Reading the interface between a minibinder and a putative gamma-glutamylcyclotransferase

The surface this binder covers is a patch of strands and loops, with hydrophobic side chains lying among polar and charged ones. It belongs to the target, a putative gamma-glutamylcyclotransferase from the FCB group of bacteria. All structures and binding outcomes here are computed predictions, and none is measured in an assay.

Target sequence: MNFFAYGSLIFEEVMYAVTGRRFEHCEAILVGYSRYQVRNASYPGLIQQINGRIEGVLYKDLDTLSWRQLDRFEGEYYARTAVHVMIDWEETTEAETYVFRETHRSLLSDEPWDSERFRMEHLDAFLGRYPGFERIDSDSTQ

Starting minibinder, 81 residues: HKLTEEEVIRQIAKALLLNMNLEDMLEAYLPLIFKVVIGGEEVTEEDIADFSEEERQALKQIIDFVKYMKAKHERKRRRRR

Co-folded model of the target and the binder:
């Protein structure tokens, strides 16, 4: 199954740090969702919103172990959810992504999350938690 | 080969309706989306006589979003080299 990344996992270095693997990937667009910064965190949450548009990365053909690593990385505030994403405006394909649970909606701010700001301000510190190819079995959500 | 205007709009509308759990409305909404976005016409009361207020409001939001996405697609095509 394909994985649509919209937050920190857009950055291939983060994806590799979490899964220990590299995947074929491309740019993709998710419509019908918006992403907002989680309060007091550097990462976003995704909620369904009819006028929402997210540019992100589609990682292709994840194995079962990689999905397990992603589930642990995302944690209890997110639900793995089937979605449809567009590639190059020419096709729509199925993927799974991590949608913020409605029961935890109050933990999201009203500030849109910005990937370039994350890259500039938070990426290096974030990667310091996951140096190289280390496993993350014992890590909490981030 | 370029996608036709209709093909682009179909992709956007289909993805949106699937993601919004509105796939039941695809047959009802898509012709109206085409009528407005491609045809330059307006939705009439006859078109939506059987729609709930929520369905009418969703259709309006979807049409506005499809127009927005079409404009983004046009800008991307103009930047090709």
């Amino acid at each position: 199954m394909n994985f649509f990344a919209y937050g920190s996992l857009i950055f291939e270095e983060v994806m590799y740090a979490v899964t220990g693997r590299r995947f074929e990937h491309c740019e993709a667009i998710l419509v019908g969702y918006s992403r907002y910064q989680v309060r007091n965190a550097s990462y976003p949450g995704l909620i369904q919103q009819i006028n929402g548009r997210i540019e992100g990365v589609l990682y292709k053909d994840l194995d079962t172990l990689s999905w397990r690593q992603l589930d642990r990385f995302e944690g209890e505030y997110y639900a793995r959810t089937a979605v449809h994403v567009m590639i190059d405006w020419e096709e729509t394909t199925e993927a799974e992504t991590y949608v913020f649970r409605e029961t935890h909606r109050s933990l999201l701010s009203d500030e849109p999350w910005d990937s370039e700001r994350f890259r500039m301000e938070h990426l290096d510190a974030f990667l310091g938690r996951y140096p190289g190819f280390e496993r993350i079995d014992s890590d909490s959500t981030q | 080969h370029k996608l036709t205007e209709e093909e682009v709009i179909r992709q956007i509308a289909k993805a949106l309706l699937l993601n919004m759990n509105l796939e039941d409305m695809l047959e009802a909404y898509l012709p109206l989306i085409f009528k407005v976005v491609i045809g330059g016409e307006e939705v009439t009361e006859e078109d939506i006589a059987d729609f709930s207020e929520e369905e009418r409001q969703a259709l309006k939001q979807i049409i506005d979003f499809v127009k927005y996405m079409k404009a983004k697609h046009e800008r991307k095509r103009r930047r090709r080299r």

The binder meets the target mainly through helices 1 and 3. Each variant carries substitutions in the binder and is compared with the reference, the best design so far, which is initially the starting sequence.

In which direction does p.Asn21Thr + p.Ala58Arg shift affinity for the target?

Result: Neither; predicted affinity is about the same, and the reference stays. On helix 3, Arg58 rests against target Ile50, which alanine only grazes, while binder loop position 21 loses its faint contact with target Gln48. The binder shifts, with no evident net benefit.

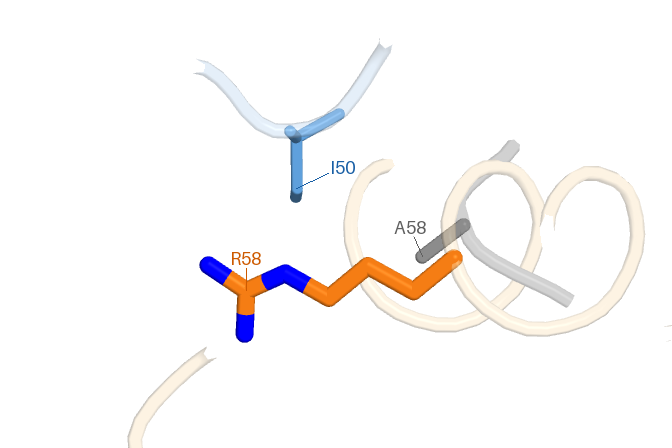
The p.Ala58Arg substitution beside target Ile50, with the old binder laid onto the new pose, the old side chain gray, the new one orange and the target blue. In every panel, a dashed line is a polar contact in that particular model; the text goes by what most predictions agree on, which may be fewer bonds.

Could you say whether p.Leu3Val + p.Lys72Arg weakens or strengthens the binder's grip?

Result: Neither; the modelled grip is essentially unchanged, and the pair is not kept. Binder Val3 touches target Glu90 as leucine does. Binder Arg72 gains a salt bridge to target Glu55 but remains near the positive target Arg53, so attraction and repulsion may offset each other.

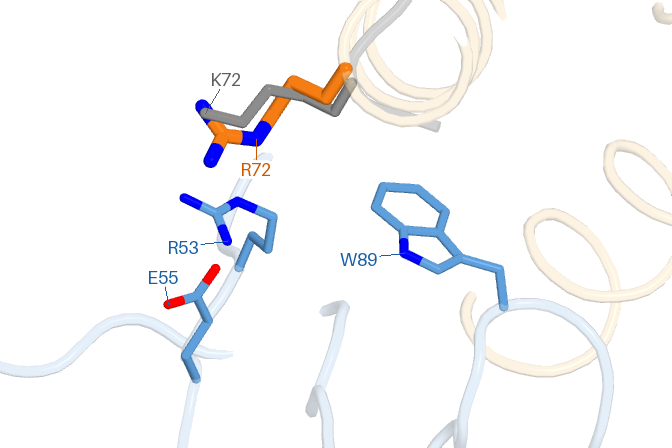
The p.Lys72Arg substitution with target Arg53, Glu55 and Trp89.

Does p.Leu3Met + p.Asn19His strengthen or weaken the complex?

Result: It greatly weakens the predicted complex and is discarded. In the reference, Asn19 on helix 1 hydrogen-bonds to the backbone of target Val31 and His84 and lies against target Tyr33. A bulkier histidine ring may not reproduce that geometry. However, the variant cannot be placed reliably, and the change at binder position 3 may contribute.

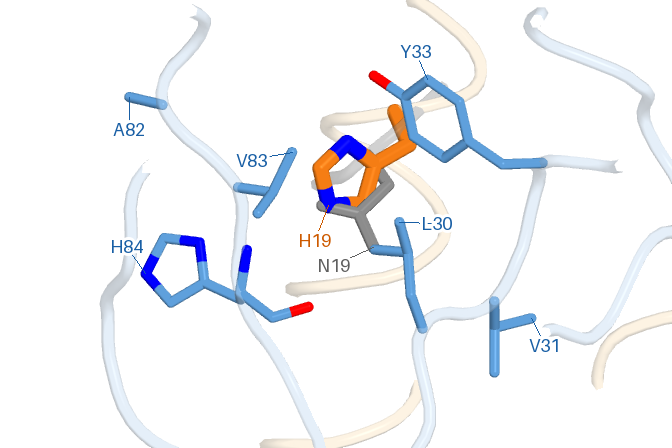
The p.Asn19His substitution with target Val31, Tyr33 and His84.

Does the p.Leu16Asn + p.Asn19Ser variant gain or lose affinity?

Result: It loses a great deal of predicted affinity, so the reference stands. Binder Ser19 keeps the bond to the target Val31 backbone but loses target His84 and Tyr33, probably because it is too short to bridge them. Binder Asn16 still meets Val31, now setting a polar amide against a hydrophobic side chain, and the binder moves.

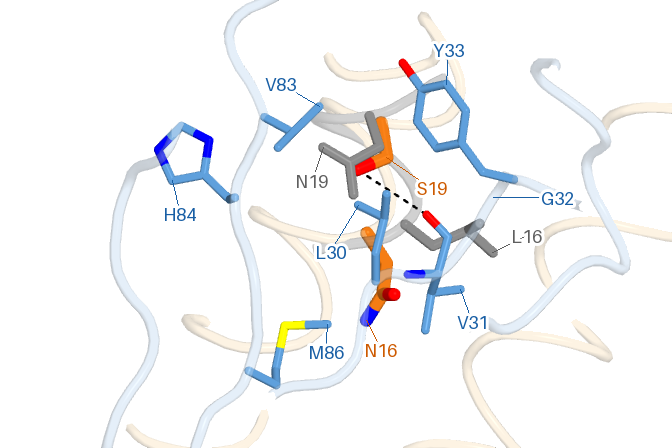
The p.Leu16Asn + p.Asn19Ser substitutions with target Val31, Tyr33, His84 and Met86.

Which way do you expect p.Leu3Ile + p.Phe65Trp to move affinity?

Result: Sharply downward in the prediction, and neither change is kept. Binder Phe65 lies against target Val31, Asn51, Gly52 and Arg53. Tryptophan adds a hydrogen bond to the Gly52 backbone but leaves Val31, suggesting that the larger ring fits poorly. Binder Ile3 preserves the contact with target Glu90.

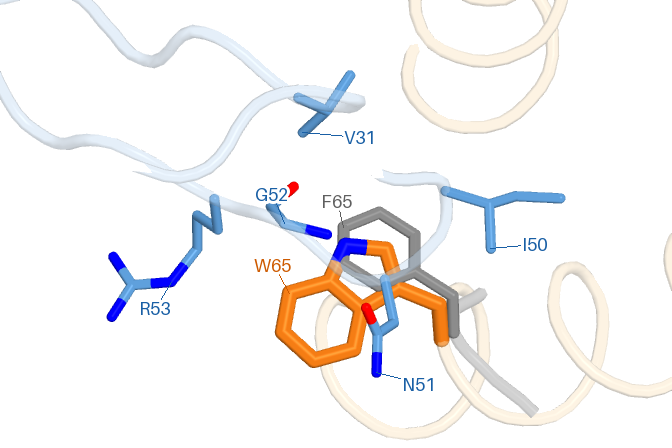
The p.Phe65Trp substitution with target Val31, Asn51, Gly52 and Arg53.

Would you say p.Ile62Arg + p.Met69Ile loosens or tightens the grip?

Result: It loosens the modelled grip severely and is dropped. In the reference, binder Ile62 covers target Ile50, and binder Met69 reaches target Val31, Arg53 and Trp89. A charge at one site and a shorter, branched chain at the other could spoil this packing, though no dependable structure emerges to show it.

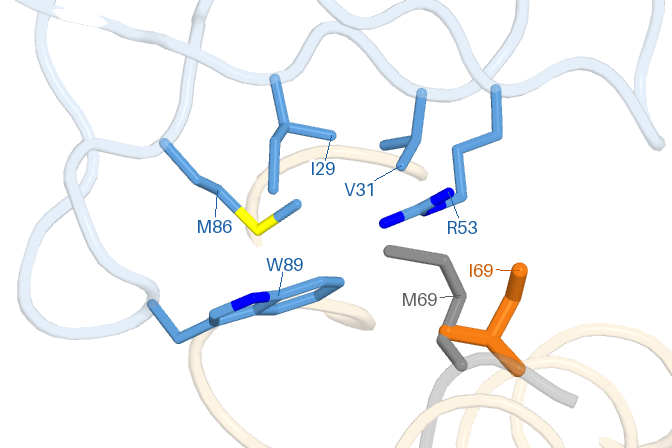
The p.Met69Ile substitution with target Val31, Arg53 and Trp89.

Is the complex stronger or weaker with p.Met20Phe + p.Asn21Leu?

Result: Much weaker, as computed, so the reference remains. Like methionine, binder Phe20 meets target Gly32, Gln48, Gln49 and Ile50, while binder Leu21 finds no lasting partner. Binder Ile62 loses its contact with Ile50, perhaps displaced by the rigid ring, but the contacts hardly explain so large a loss.

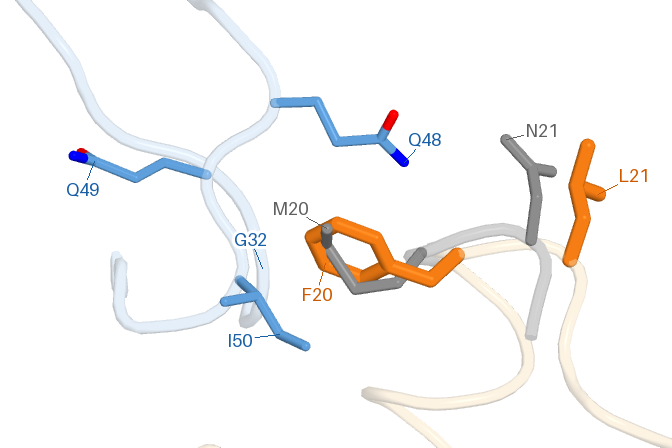
The p.Met20Phe + p.Asn21Leu substitutions with target Gly32, Gln48, Gln49 and Ile50.

Can you tell whether p.Gln11Glu + p.Leu16Pro gains or loses affinity?

Result: It loses heavily in predicted affinity and is set aside. Its placement on the target is uncertain. Proline probably disrupts helix 1 where Leu16 meets target Val31. Binder Gln11 hydrogen-bonds to target Thr92, and glutamate there would also bring negative charge beside target Glu91.

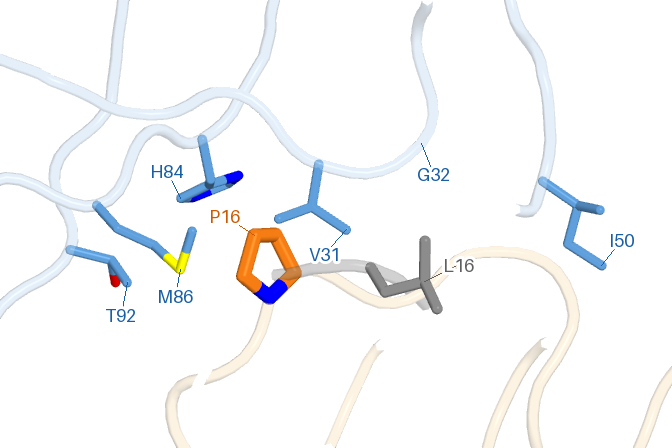
The p.Leu16Pro substitution with target Val31, Gly32 and Met86.

In which direction does p.Leu16Ile + p.Lys72Leu shift affinity?

Result: Neither; expected affinity is about level, and the reference holds. Binder Ile16 keeps leucine's hydrophobic contact with target Val31. Binder Leu72 removes a positive charge near target Arg53 and nestles against that residue and target Trp89, yet the pair brings no clear advantage.

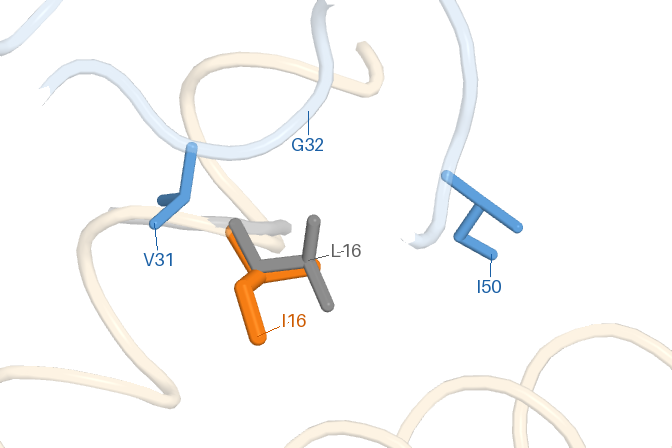
The p.Leu16Ile substitution with target Val31, Gly32 and Ile50.

Could you judge whether p.Lys2His + p.Leu16Ile weakens or strengthens the grip?

Result: It strengthens the predicted grip greatly, and this variant becomes the reference. Binder Ile16 now reaches target Met86 as well as Val31, and binder His2 brushes target Glu90, where lysine has no regular partner. The binder resettles, bringing its Val8 against target Trp89 and Glu90, while its Gln11 gives up hydrogen bonds to target Thr92. Better hydrophobic seating may explain the gain, but Ile16 cannot take sole credit, since it also appears in the preceding, neutral variant.

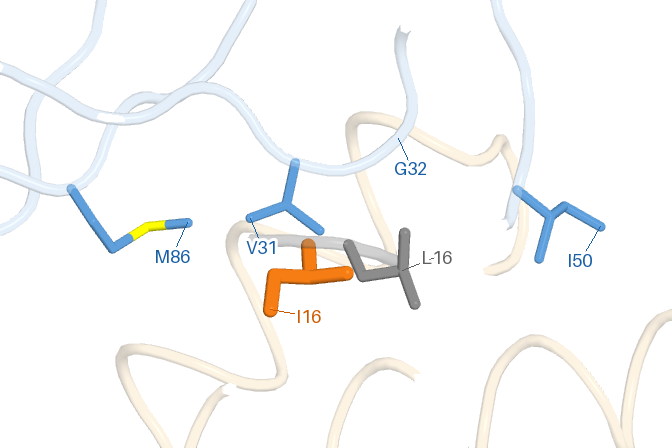
The p.Leu16Ile substitution with target Val31, Gly32, Ile50 and Met86.

Does p.Asn19Leu + p.Gln61Ser strengthen or weaken the complex?

Result: It weakens the modelled complex drastically and is not adopted. No trustworthy bound arrangement appears. Leucine is close to asparagine in size, but its side chain cannot hydrogen-bond to the backbone of target Val31 and His84. Serine may also be too short to replace binder Gln61, which bonds to the target Gly52 backbone.

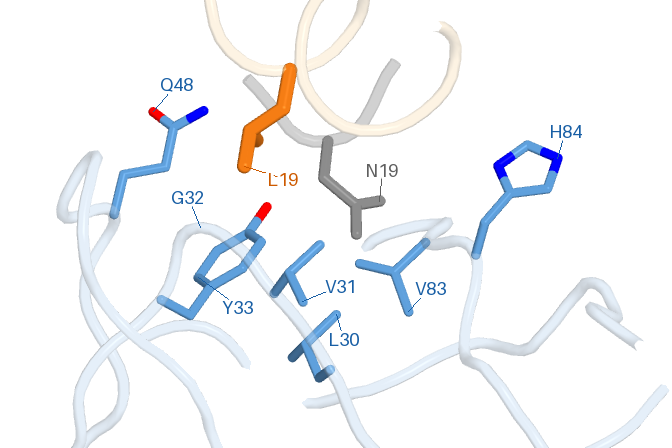
The p.Asn19Leu substitution with target Val31, Tyr33, Gln48 and His84.

Does the p.Leu18Ala + p.Phe65Tyr variant gain or lose affinity?

Result: Neither; computed affinity is much the same, and the reference stays. Binder Tyr65 meets the same target residues as phenylalanine now does (Ile29, Val31, Arg53 and Met86), so its hydroxyl seems tolerated. Binder Ala18 nearly loses leucine's contact with target His84, without an obvious net cost.

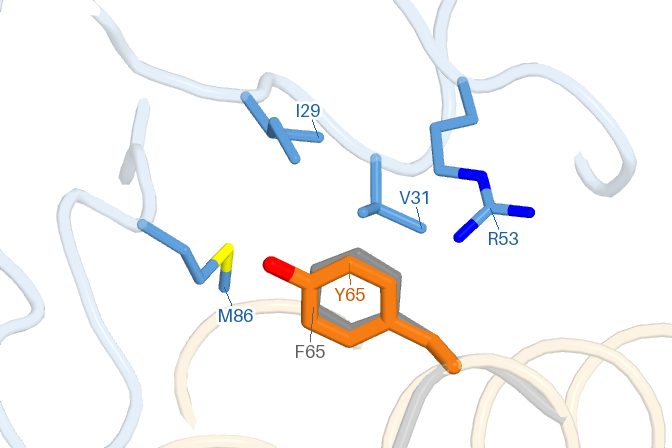
The p.Phe65Tyr substitution with target Ile29, Val31, Arg53 and Met86.

Can you predict which way p.Ile9Pro + p.Val66Lys moves affinity?

Result: Downward; predicted affinity drops, and the pair is left behind. Binder position 9 still skims target Trp89, and binder Lys66 touches that ring as valine does, but binder Met69 and Lys70 come away from it. Either a proline in helix 1 or a new charge on helix 3 could unsettle this cluster.

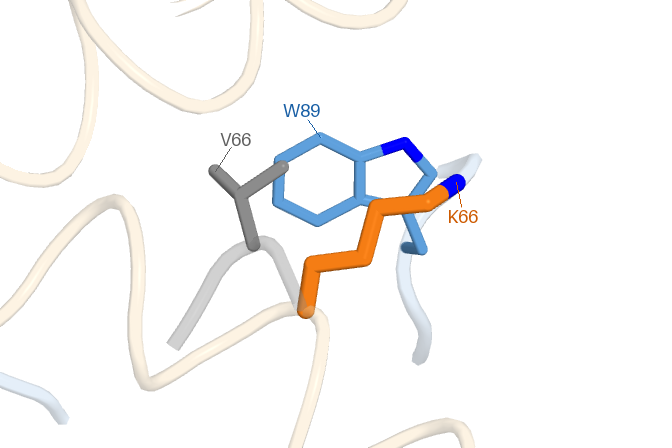
The p.Val66Lys substitution beside target Trp89.

Would p.Glu5Phe + p.Tyr68Leu loosen or tighten the grip?

Result: It loosens the computed grip greatly and is rejected. Binder Phe5 loses glutamate's slight contact with target Trp89. Binder Leu68 leans on Trp89, whereas tyrosine lightly meets target Ile29, Arg53 and Glu55. Meanwhile binder Val8, Ile12 and Val66 all lose Trp89, which plausibly outweighs the new contact.

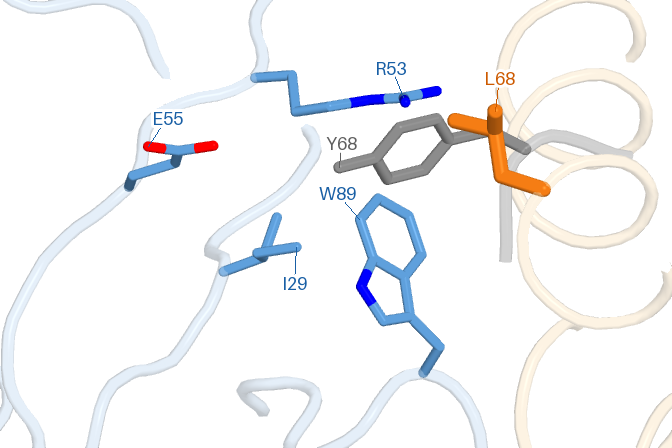
The p.Tyr68Leu substitution with target Ile29, Arg53, Glu55 and Trp89.

Is the complex stronger or weaker with p.Gln11Thr + p.Val66Phe?

Result: Weaker, by prediction, so the reference is retained. Binder Gln11 hydrogen-bonds to the target Glu90 backbone, but the shorter threonine only grazes target Thr92. Despite its size, binder Phe66 fails to keep valine's contact with target Trp89, and binder Val8 and Lys70 lose that ring too. Either substitution could be responsible.

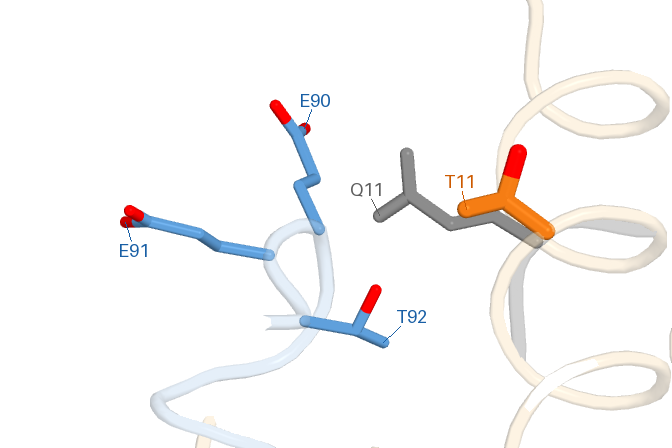
The p.Gln11Thr substitution with target Glu90, Glu91 and Thr92.

Can you tell whether p.Ala15Gly + p.Ala58Ile gains or loses affinity?

Result: Neither; modelled affinity is roughly unchanged, and the pair is not carried forward. Without its methyl group, binder position 15 trades packing against target His84 and Thr92 for glancing contacts with target His84 and Met86. Binder Ile58 covers target Ile50 more fully than alanine, which may compensate.

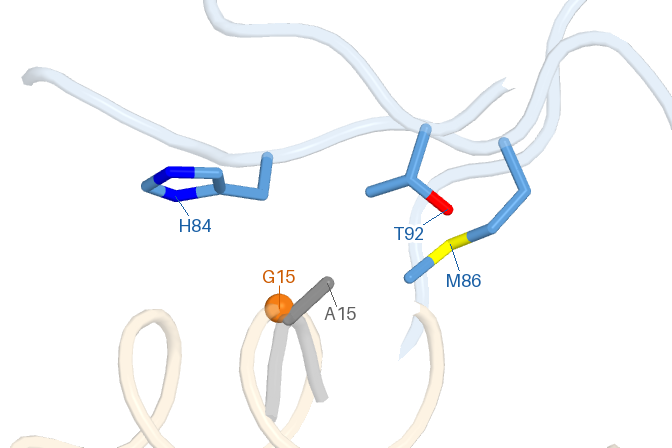
The p.Ala15Gly substitution with target His84, Met86 and Thr92.

In which direction does p.Tyr68Glu + p.Met69Ile shift affinity?

Result: Steeply downward, as predicted by computation, and the reference stands. Binder Glu68 forms a salt bridge with target Arg53, while binder Ile69 keeps target Trp89 but loses methionine's contact with target Asp88. The binder shifts, pulling its Val8 off target Trp89 and Glu90. The charge pair apparently cannot repay the disturbed packing.

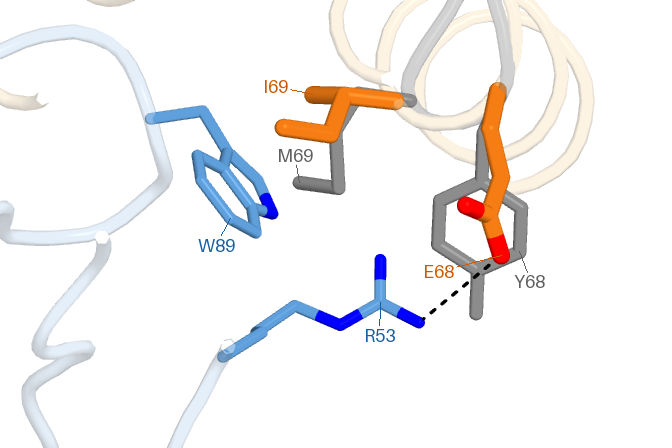
The p.Tyr68Glu + p.Met69Ile substitutions with target Arg53 and Trp89, the old binder laid onto the new pose.

Could you say whether p.Val8Ser + p.Phe65Val weakens or strengthens the grip?

Result: It strengthens the predicted grip, and this variant becomes the reference. Binder Ser8 stays against target Trp89 and adds hydrogen bonds to both its backbone and its side chain, which valine's side chain cannot make. Binder Val65 keeps only target Val31 among phenylalanine's partners. Binder Leu3 also engages target Glu90, and binder Ile9 closes on Trp89. The new bonds and the reduced bulk may both help, but their effects cannot be separated.

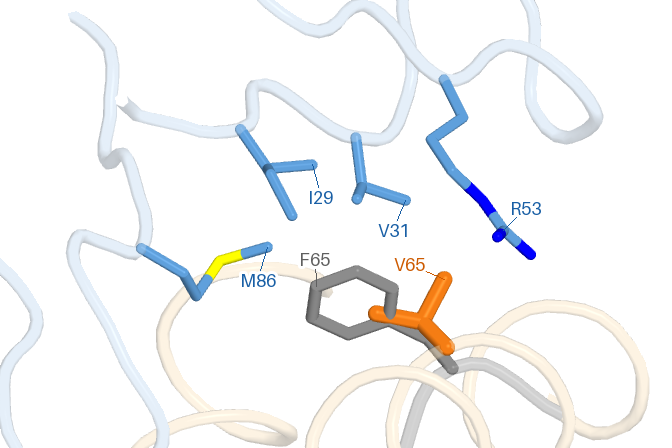
The p.Phe65Val substitution with target Ile29, Val31, Arg53 and Met86.

The best design overall carries p.Lys2His + p.Val8Ser + p.Leu16Ile + p.Phe65Val. It is predicted to bind far better than the start, and its interface is modelled with confidence.

Final sequence: HHLTEEESIRQIAKAILLNMNLEDMLEAYLPLIFKVVIGGEEVTEEDIADFSEEERQALKQIIDVVKYMKAKHERKRRRRR

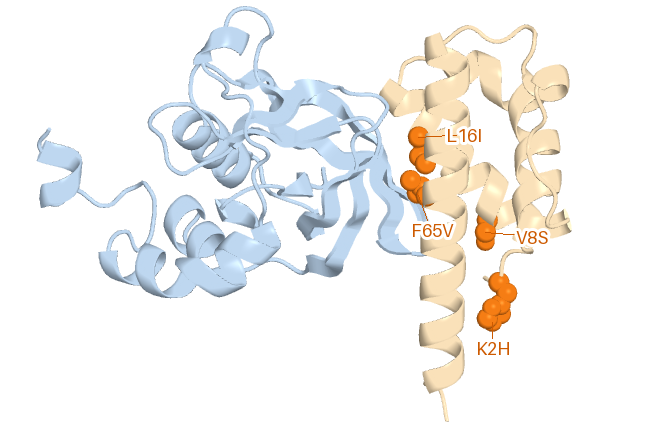
The whole final complex, with the target pale blue, the binder pale orange and the side chains that differ from the start as orange spheres.

What, then, does this target want from a binder? Because substitutions come in pairs, lessons about single positions are inferences. The predictions favor polar side chains that reach the target's backbone, above all binder Asn19, which bridges target Val31 and His84. Variants with histidine, serine or leucine there all fare far worse. Binder Gln11 similarly reaches target Glu90, and binder Gln61 the target loop from Ile50 to Gly52.

The predictions also favor enclosing target Trp89 with binder Ile9, Ile12, Val66 and Met69, alongside a small hydrogen-bonding Ser8. Hydrophobic binder Ile16 suits target Val31 and Met86, flexible binder Met20 suits target Gly32 and Ile50, and binder Tyr68 offers a ring to target Ile29 and a hydrogen bond to target Glu55. At binder position 65, valine suffices to cover target Val31, phenylalanine and tyrosine are accommodated, and tryptophan appears unfavorable.

The predictions argue against prolines in helix 1, phenylalanine at binder positions 20 and 66, isoleucine at 69, and giving up established packing for the sake of one new salt bridge or hydrogen bond.